# A helical minibinder against a cyanobacterial methylmalonic aciduria and homocystinuria type D protein

The surface covered by this binder was one face of a target helix and the loops beside it, a hydrophobic patch with charged residues around its rim. It belonged to the methylmalonic aciduria and homocystinuria type D protein from Cyanobacteriota, and the binder was a helical miniprotein of 77 residues.

Target sequence: MLLSQPNATLEIRLCQPSAFVRQHQSQIFPTWNEPIASIILILQKSRFPLPTDNPELEAEKEQLRERFLRWAFPRVCQLRDRDFLTDLIDPRSGYPLFSNPGEIRHDDVAAVAATLGWEIASVGNCRAIVHPQWRTAVYPATLLSTASLPVLQSVLNGDRLEL

Starting binder: MDYEERKKRLEEFEEKLKELIESEKEDEKIQSIISRKYTLARIAIKYVDEEEFDRMIDIIIEAAMENEELIELIEEV

Structure prediction before any mutation:
Amino acid sequence: MLLSQPNATLEIRLCQPSAFVRQHQSQIFPTWNEPIASIILILQKSRFPLPTDNPELEAEKEQLRERFLRWAFPRVCQLRDRDFLTDLIDPRSGYPLFSNPGEIRHDDVAAVAATLGWEIASVGNCRAIVHPQWRTAVYPATLLSTASLPVLQSVLNGDRLEL
Amino acid sequence: MDYEERKKRLEEFEEKLKELIESEKEDEKIQSIISRKYTLARIAIKYVDEEEFDRMIDIIIEAAMENEELIELIEEV
């Protein structure tokens, strides 16, 4: 379910949880006592392919991470205020930000590939998702909730991510 | 006491966390905990209004932390 313009630098997709998330929820979110019902995949266009030898890459990734955190934080709070377990995965670590982490990390690249059917490219020791338009110049991030897709849709009818 | 002073104290906590992250002296698990708290502190300083500030401080405190300086700094917030 796509919620952004095709030519934008931001793509938001509301999805049902992947098999990985369904099977491993207690190892990712050990304190959550309700099943994850929905996820949001947040995809930002990067100025550079990920990975690349450009010395500015780490600063670009940190800027995109902060834009995601700024966008996601108020929406996590809004959903939690409605009594839904909700969190984001820190794209840098693969661990939940607001909930106690478990034994395993969430892999944003694998989640996008499994959920959207996109390819994964290997570059050295790194893996990158292959976006249909942006190729490997894409920064993926994930928000997870026990709220249903219609509930997440109502929260997302607010603001767009600023660039 | 007031919100702006509490933010300044949280900035001191944030700077200590940044120092620990950059030192890379802790193992991977402890570094992950420190990095999570640093990220939460940055959000609380930059993006959270007064109404949500206490919620963020509670989340930051919940994780066990055995660094005495960090404990002292967060208790002042």

Every structure and effect described here came from computational prediction, and none was confirmed by experiment.

In the starting model, binder helices 2 and 3 lay across the target's F73, L97 and F98, with salt bridges to its E66, D81 and R105. Each mutant was built from, and compared with, the best design up to that point, called the parent.

## Helix 2 opposite target E66

Given R42→Y, predicted binding to the target dropped steeply. In the parent, binder R42 formed a salt bridge with target E66; with tyrosine there, the binder could not be placed reliably at all. A flexible cation had become a rigid, neutral ring, so either lost charge or added bulk could have been responsible.

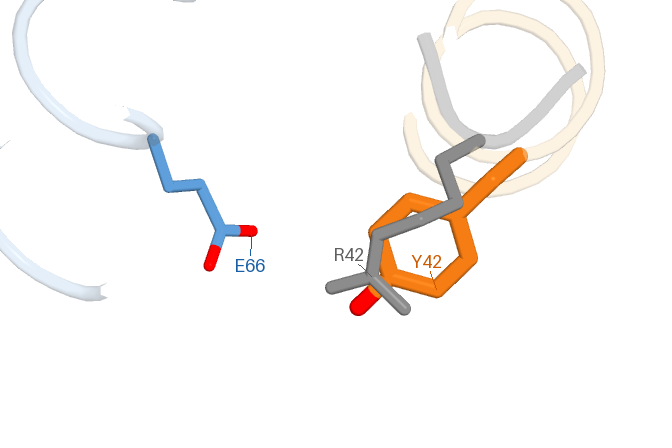
R42→Y beside target E66, with the old side chain in gray, the new one in orange and target residues in blue. Dashes in these pictures mark polar contacts in a single prediction; a bond that most other predictions lack is treated as absent in the text.

With R42→V, the computed affinity also fell sharply, and again no trustworthy binding mode emerged. Since a small side chain failed too, bulk alone was an unlikely explanation. The position seemed to prefer something long and positive opposite target E66, and arginine stayed.

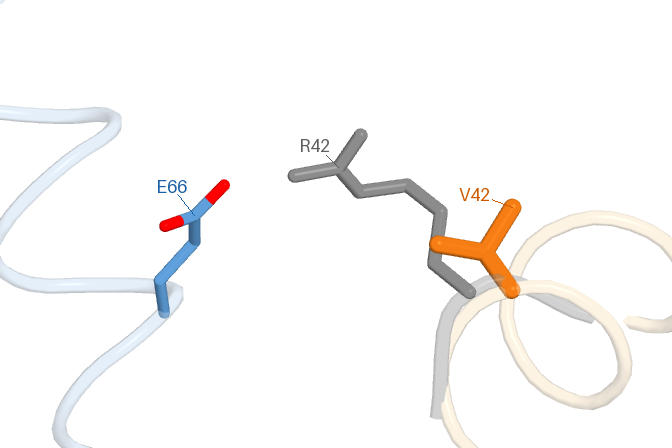
R42→V, shown with target E66.

## The charged rim

R55→K, in binder helix 3, was detrimental to modelled binding. Lysine preserved the salt bridge that arginine had made with target D81, but elsewhere binder R36 lost its hydrogen bond to the backbone of target L97, and binder M56 came off target F98. The shorter side chain may have satisfied the same acid at some cost to the overall fit. It was not kept.

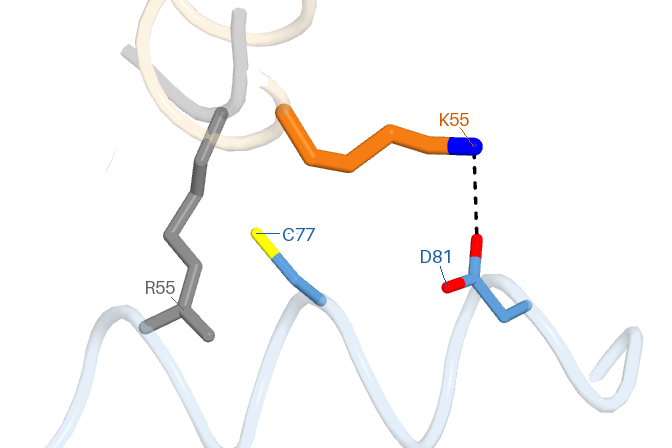
R55→K near target C77 and D81, with the old binder superposed on the new pose.

The predicted grip of the Y47→Q mutant loosened drastically. Binder Y47, at the end of helix 2, had rested against target R70, whereas the glutamine mutant had no dependable pose to inspect. A neutral amide was perhaps a poor partner for that arginine, offering neither an aromatic face nor an opposite charge. The parent was unchanged.

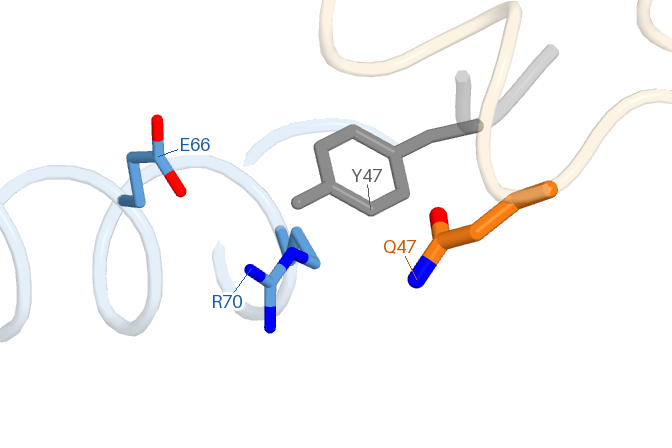
Y47→Q, shown with target E66 and R70.

For the double mutant E28→N and R55→A, the computed verdict was an impaired binder. Binder E28 had paired with target R105 and binder R55 with target D81, and neither new side chain found a lasting partner. The binder shifted, gaining contacts that included a salt bridge from its E50 to target R70, but its R42 left target E66 and its V48 left target F73. The cost could not be divided between the replacements, and both were dropped.

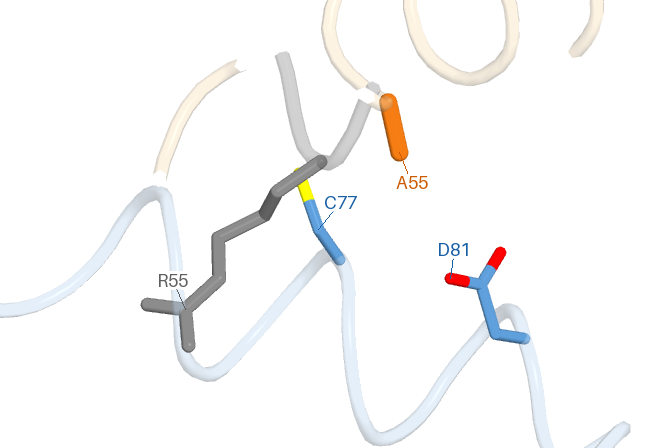
R55→A near target C77 and D81, with the old binder overlaid on the new pose.

## The inner face of helix 3

M56→H was predicted to come out ahead of the parent. Methionine had lain on target F73 and F98, whereas histidine sat against C77, Q78 and D81, farther along the target helix. A compact ring capable of hydrogen bonding plausibly suited that more polar spot.

The pose moved as well. Binder R36 gave up target L97 for Y95 and P101, binder K37 gained a hydrogen bond to the backbone of target F98, and binder E28 lost its bridge to target R105. The benefit may therefore have come from the whole rearrangement. This mutant became the parent.

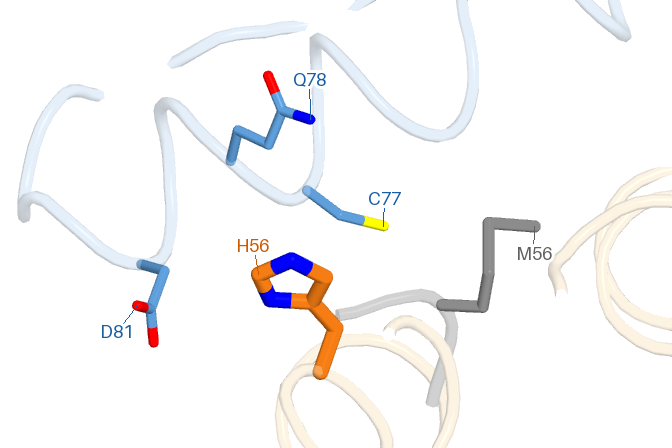
M56→H with target C77, Q78 and D81, the old binder superposed on the new pose.

Given A63→H, modelled binding dropped a long way. Both side chains touched target F98, but with histidine the binder shifted. Its A44 left target F73, its K37 lost the backbone hydrogen bond, and its R36 moved from target P101 back to L97 and S99. The likely reading was that alanine allowed a close approach to the target's F98 which a ring obstructed. Alanine was retained.

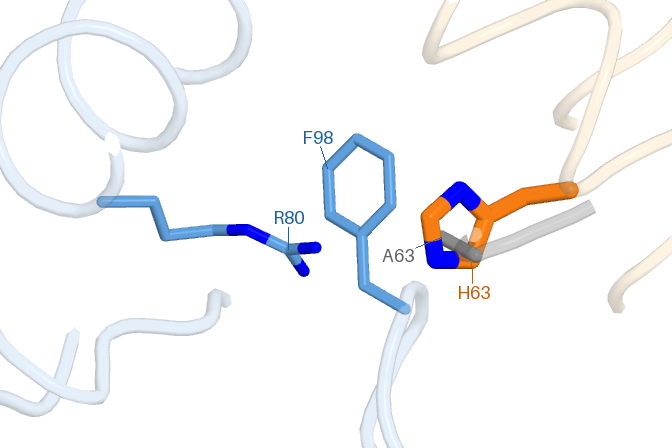
A63→H, shown with target R80 and F98.

## Helix 2 along the target helix

With K25→S and I43→T together, the predicted affinity rose. Binder position 25, in a loop, had no persistent contact with the target before or after. At binder position 43, threonine lay against target L69 and F73 just as isoleucine had, while binder K37 lost its hydrogen bond to the backbone of target F98. These contacts did not explain the gain, and neither replacement could be credited alone. Both were carried forward.

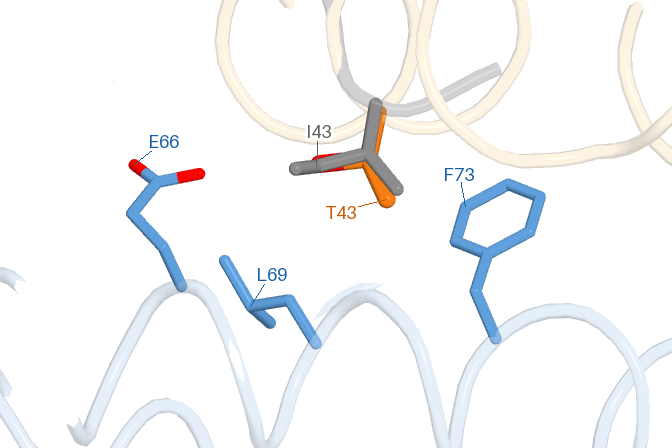
I43→T, shown with target E66, L69 and F73.

L40→G was severely detrimental to computed binding. Binder L40 had nestled among target F73, L97 and F98, whereas glycine only grazed the last two. Binder K37 picked up hydrogen bonds to the target loop, but binder R42 and H56 lost target E66 and Q78, respectively. Removing the side chain probably hollowed out the hydrophobic centre, and glycine may also have destabilized the helix. Leucine stayed.

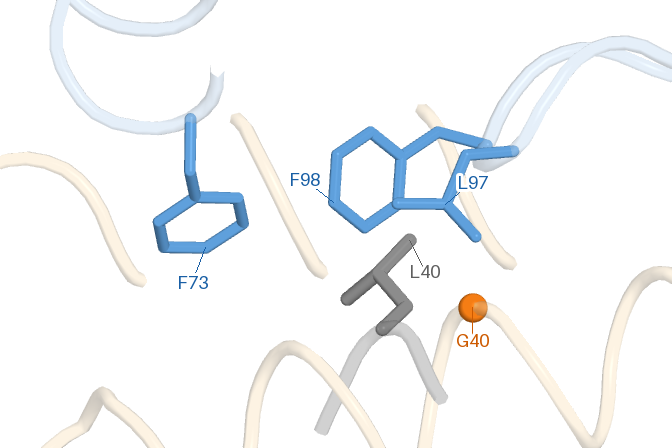
L40→G among target F73, L97 and F98.

With Y47→E and E66→K in the binder, the modelled grip neither tightened nor loosened. In this parent, binder Y47 lay against target E66 and R70 and hydrogen-bonded to the former. Glutamate kept the contact with target R70 and added a salt bridge to it, while the bridge from binder R42 to target E66 disappeared, so gains and losses may have cancelled. The binder's own E66, in helix 3, had only brushed target F98, S99 and N100, and lysine there made no stable contact. Neither replacement was adopted.

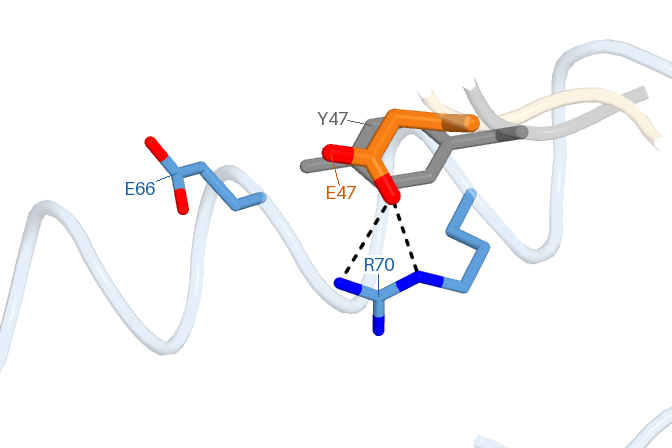
Y47→E from the double mutant, shown with target E66 and R70.

## Around target F73 and C77

On A44→V, the predicted verdict was a weaker binder. Valine touched target F73 as alanine had, but in helix 3, binder I60 lost target C77 and binder I59 gained target F98. The extra methyl groups may have crowded a snug site and disturbed the neighbouring helix. The parent kept its alanine.

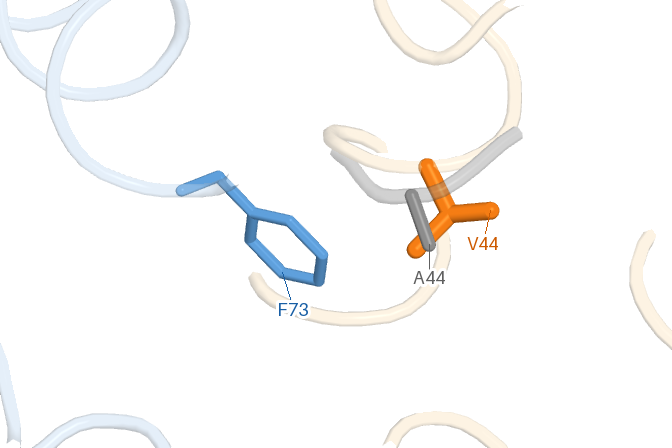
A44→V beside target F73.

H56→K was expected to finish behind the parent. Histidine had spanned target C77, Q78 and D81, whereas lysine held only C77 and, despite its charge, formed no bridge to D81. New polar links, from binder K46 to target E66 and from binder E66 to target N100, did not compensate. Histidine had now outperformed both methionine and lysine, suggesting that its ring fitted here better than a flexible chain, and it was retained.

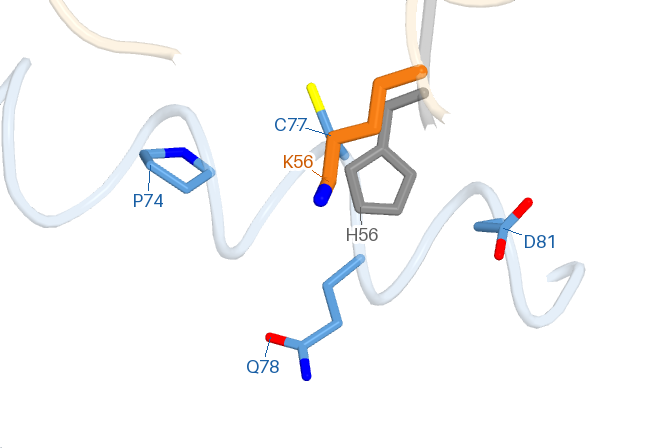
H56→K, shown with target P74, C77, Q78 and D81.

Given T43→V, computed binding dropped. Both side chains sat against target L69 and F73, so the contacts offered no explanation. Valine has nearly the shape of threonine, with a methyl in place of the hydroxyl, which hinted that some polarity was useful here, although no hydrogen bond to the target was seen. Threonine stayed.

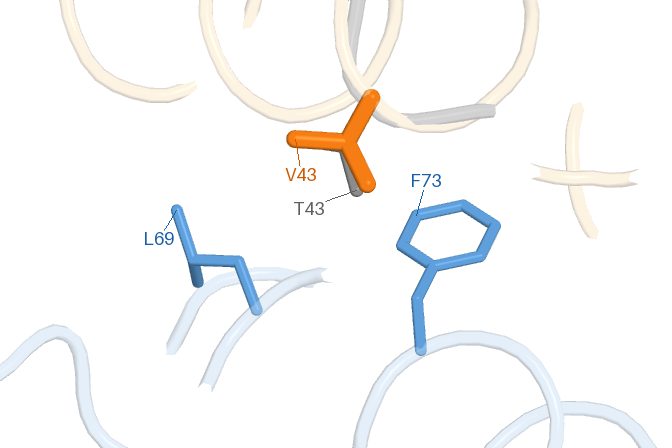
T43→V beside target L69 and F73.

## Either end of the helix 2 contact

With Y47→E alone, the predicted affinity stayed about where it was. Glutamate still lay against target R70, but tyrosine's hydrogen bond to target E66 gave way to a close approach of like charges. Binder E52 gained a contact with target P74, and binder R42 again lost its salt bridge.

The aromatic ring was thus apparently dispensable in this parent. Attraction to target R70 might explain why glutamate was tolerated when glutamine, in an earlier background, was not. The result also suggested that a lost bridge was not the whole story behind the failures at binder position 42. Tyrosine was kept.

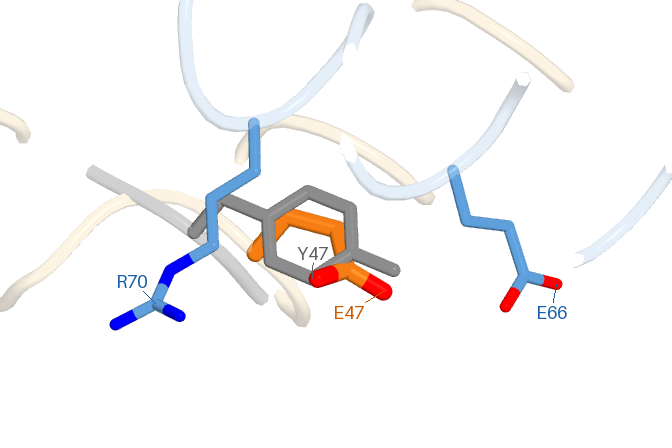
The single replacement Y47→E, shown with target E66 and R70.

R36→F was detrimental to modelled binding. Arginine had rested on target Y95 and P101, while phenylalanine settled among target L69, L88, I89, D90, P91 and L97. The pose shifted, and despite new peripheral contacts from binder E28 and K29, binder T39, L40 and T43 lost target L97, F98 and L69, respectively. The ring seemed to have found its own niche at the expense of the central packing, and it was not carried forward.

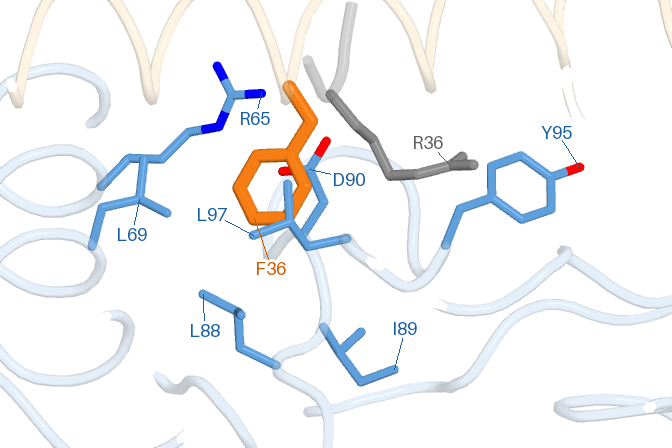
R36→F with target R65, L69, L88, I89, D90, Y95 and L97, the old binder overlaid on the new pose.

## The binder's connecting loop and helix 1

The predicted grip of the V48→L mutant tightened. From the loop between helices 2 and 3, valine had reached only target F73, whereas leucine covered both F73 and P74. Binder K46 also gained a salt bridge with target E66, and binder I59 moved from target R80 and D81 onto C77. The longer side chain probably extended the hydrophobic seal along the target helix. This mutant became the parent.

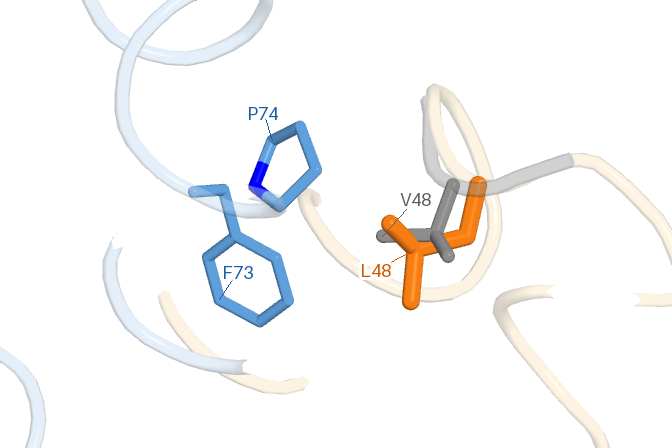
V48→L beside target F73 and P74.

S23→D was computed to come out level with the parent. Neither serine nor aspartate at this helix 1 position engaged the target in any sustained way, so the added charge presumably had little to act on. It was not adopted.

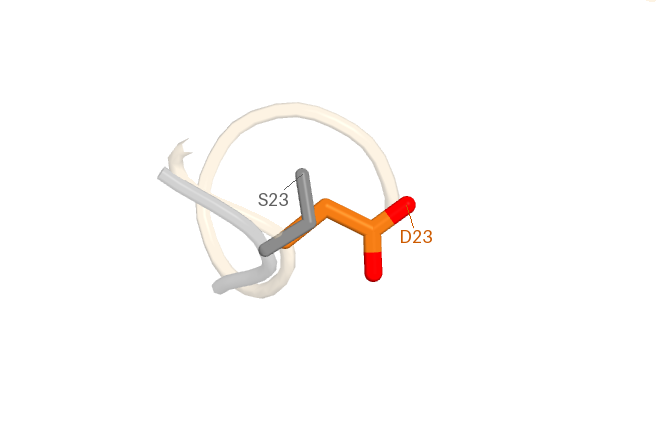
S23→D, with no target residue near enough to be drawn.

## The assembled interface

The best design was the V48→L mutant, which also carried M56→H, K25→S and I43→T. It was predicted to bind far better than the starting design, and its interface was modelled with confidence.

Final binder: MDYEERKKRLEEFEEKLKELIESESEDEKIQSIISRKYTLARTAIKYLDEEEFDRHIDIIIEAAMENEELIELIEEV

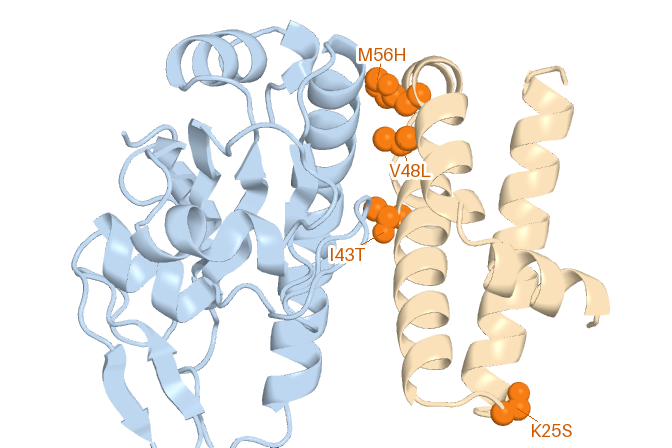
The final complex, with the target in pale blue, the binder in pale orange and side chains that differ from the start as orange spheres.

The predictions favored a close hydrophobic fit over target F73, L97 and F98. On the binder, that meant leucine at 40, supported by T39 and I60, and leucine at 48, long enough to reach target P74. It also meant small alanines at 44 and 63, where the helices passed the target's aromatic rings, and threonine in preference to valine at 43.

At the rim, they favored histidine at binder position 56, which lay along target C77 and Q78 and hydrogen-bonded to D81 in the final model, with binder I59 also on C77. Binder R42 and K46 supplied positive charge opposite target E66, and arginine was the best residue tried at binder positions 36 and 55. Binder position 47, against target R70, accepted tyrosine or glutamate.

The predictions argued against emptying binder position 40, enlarging 44 or 63, putting tyrosine or valine at 42, or putting glutamine at 47. New contacts at the edge, such as those of phenylalanine at 36, did not pay when they came with a loss of central packing.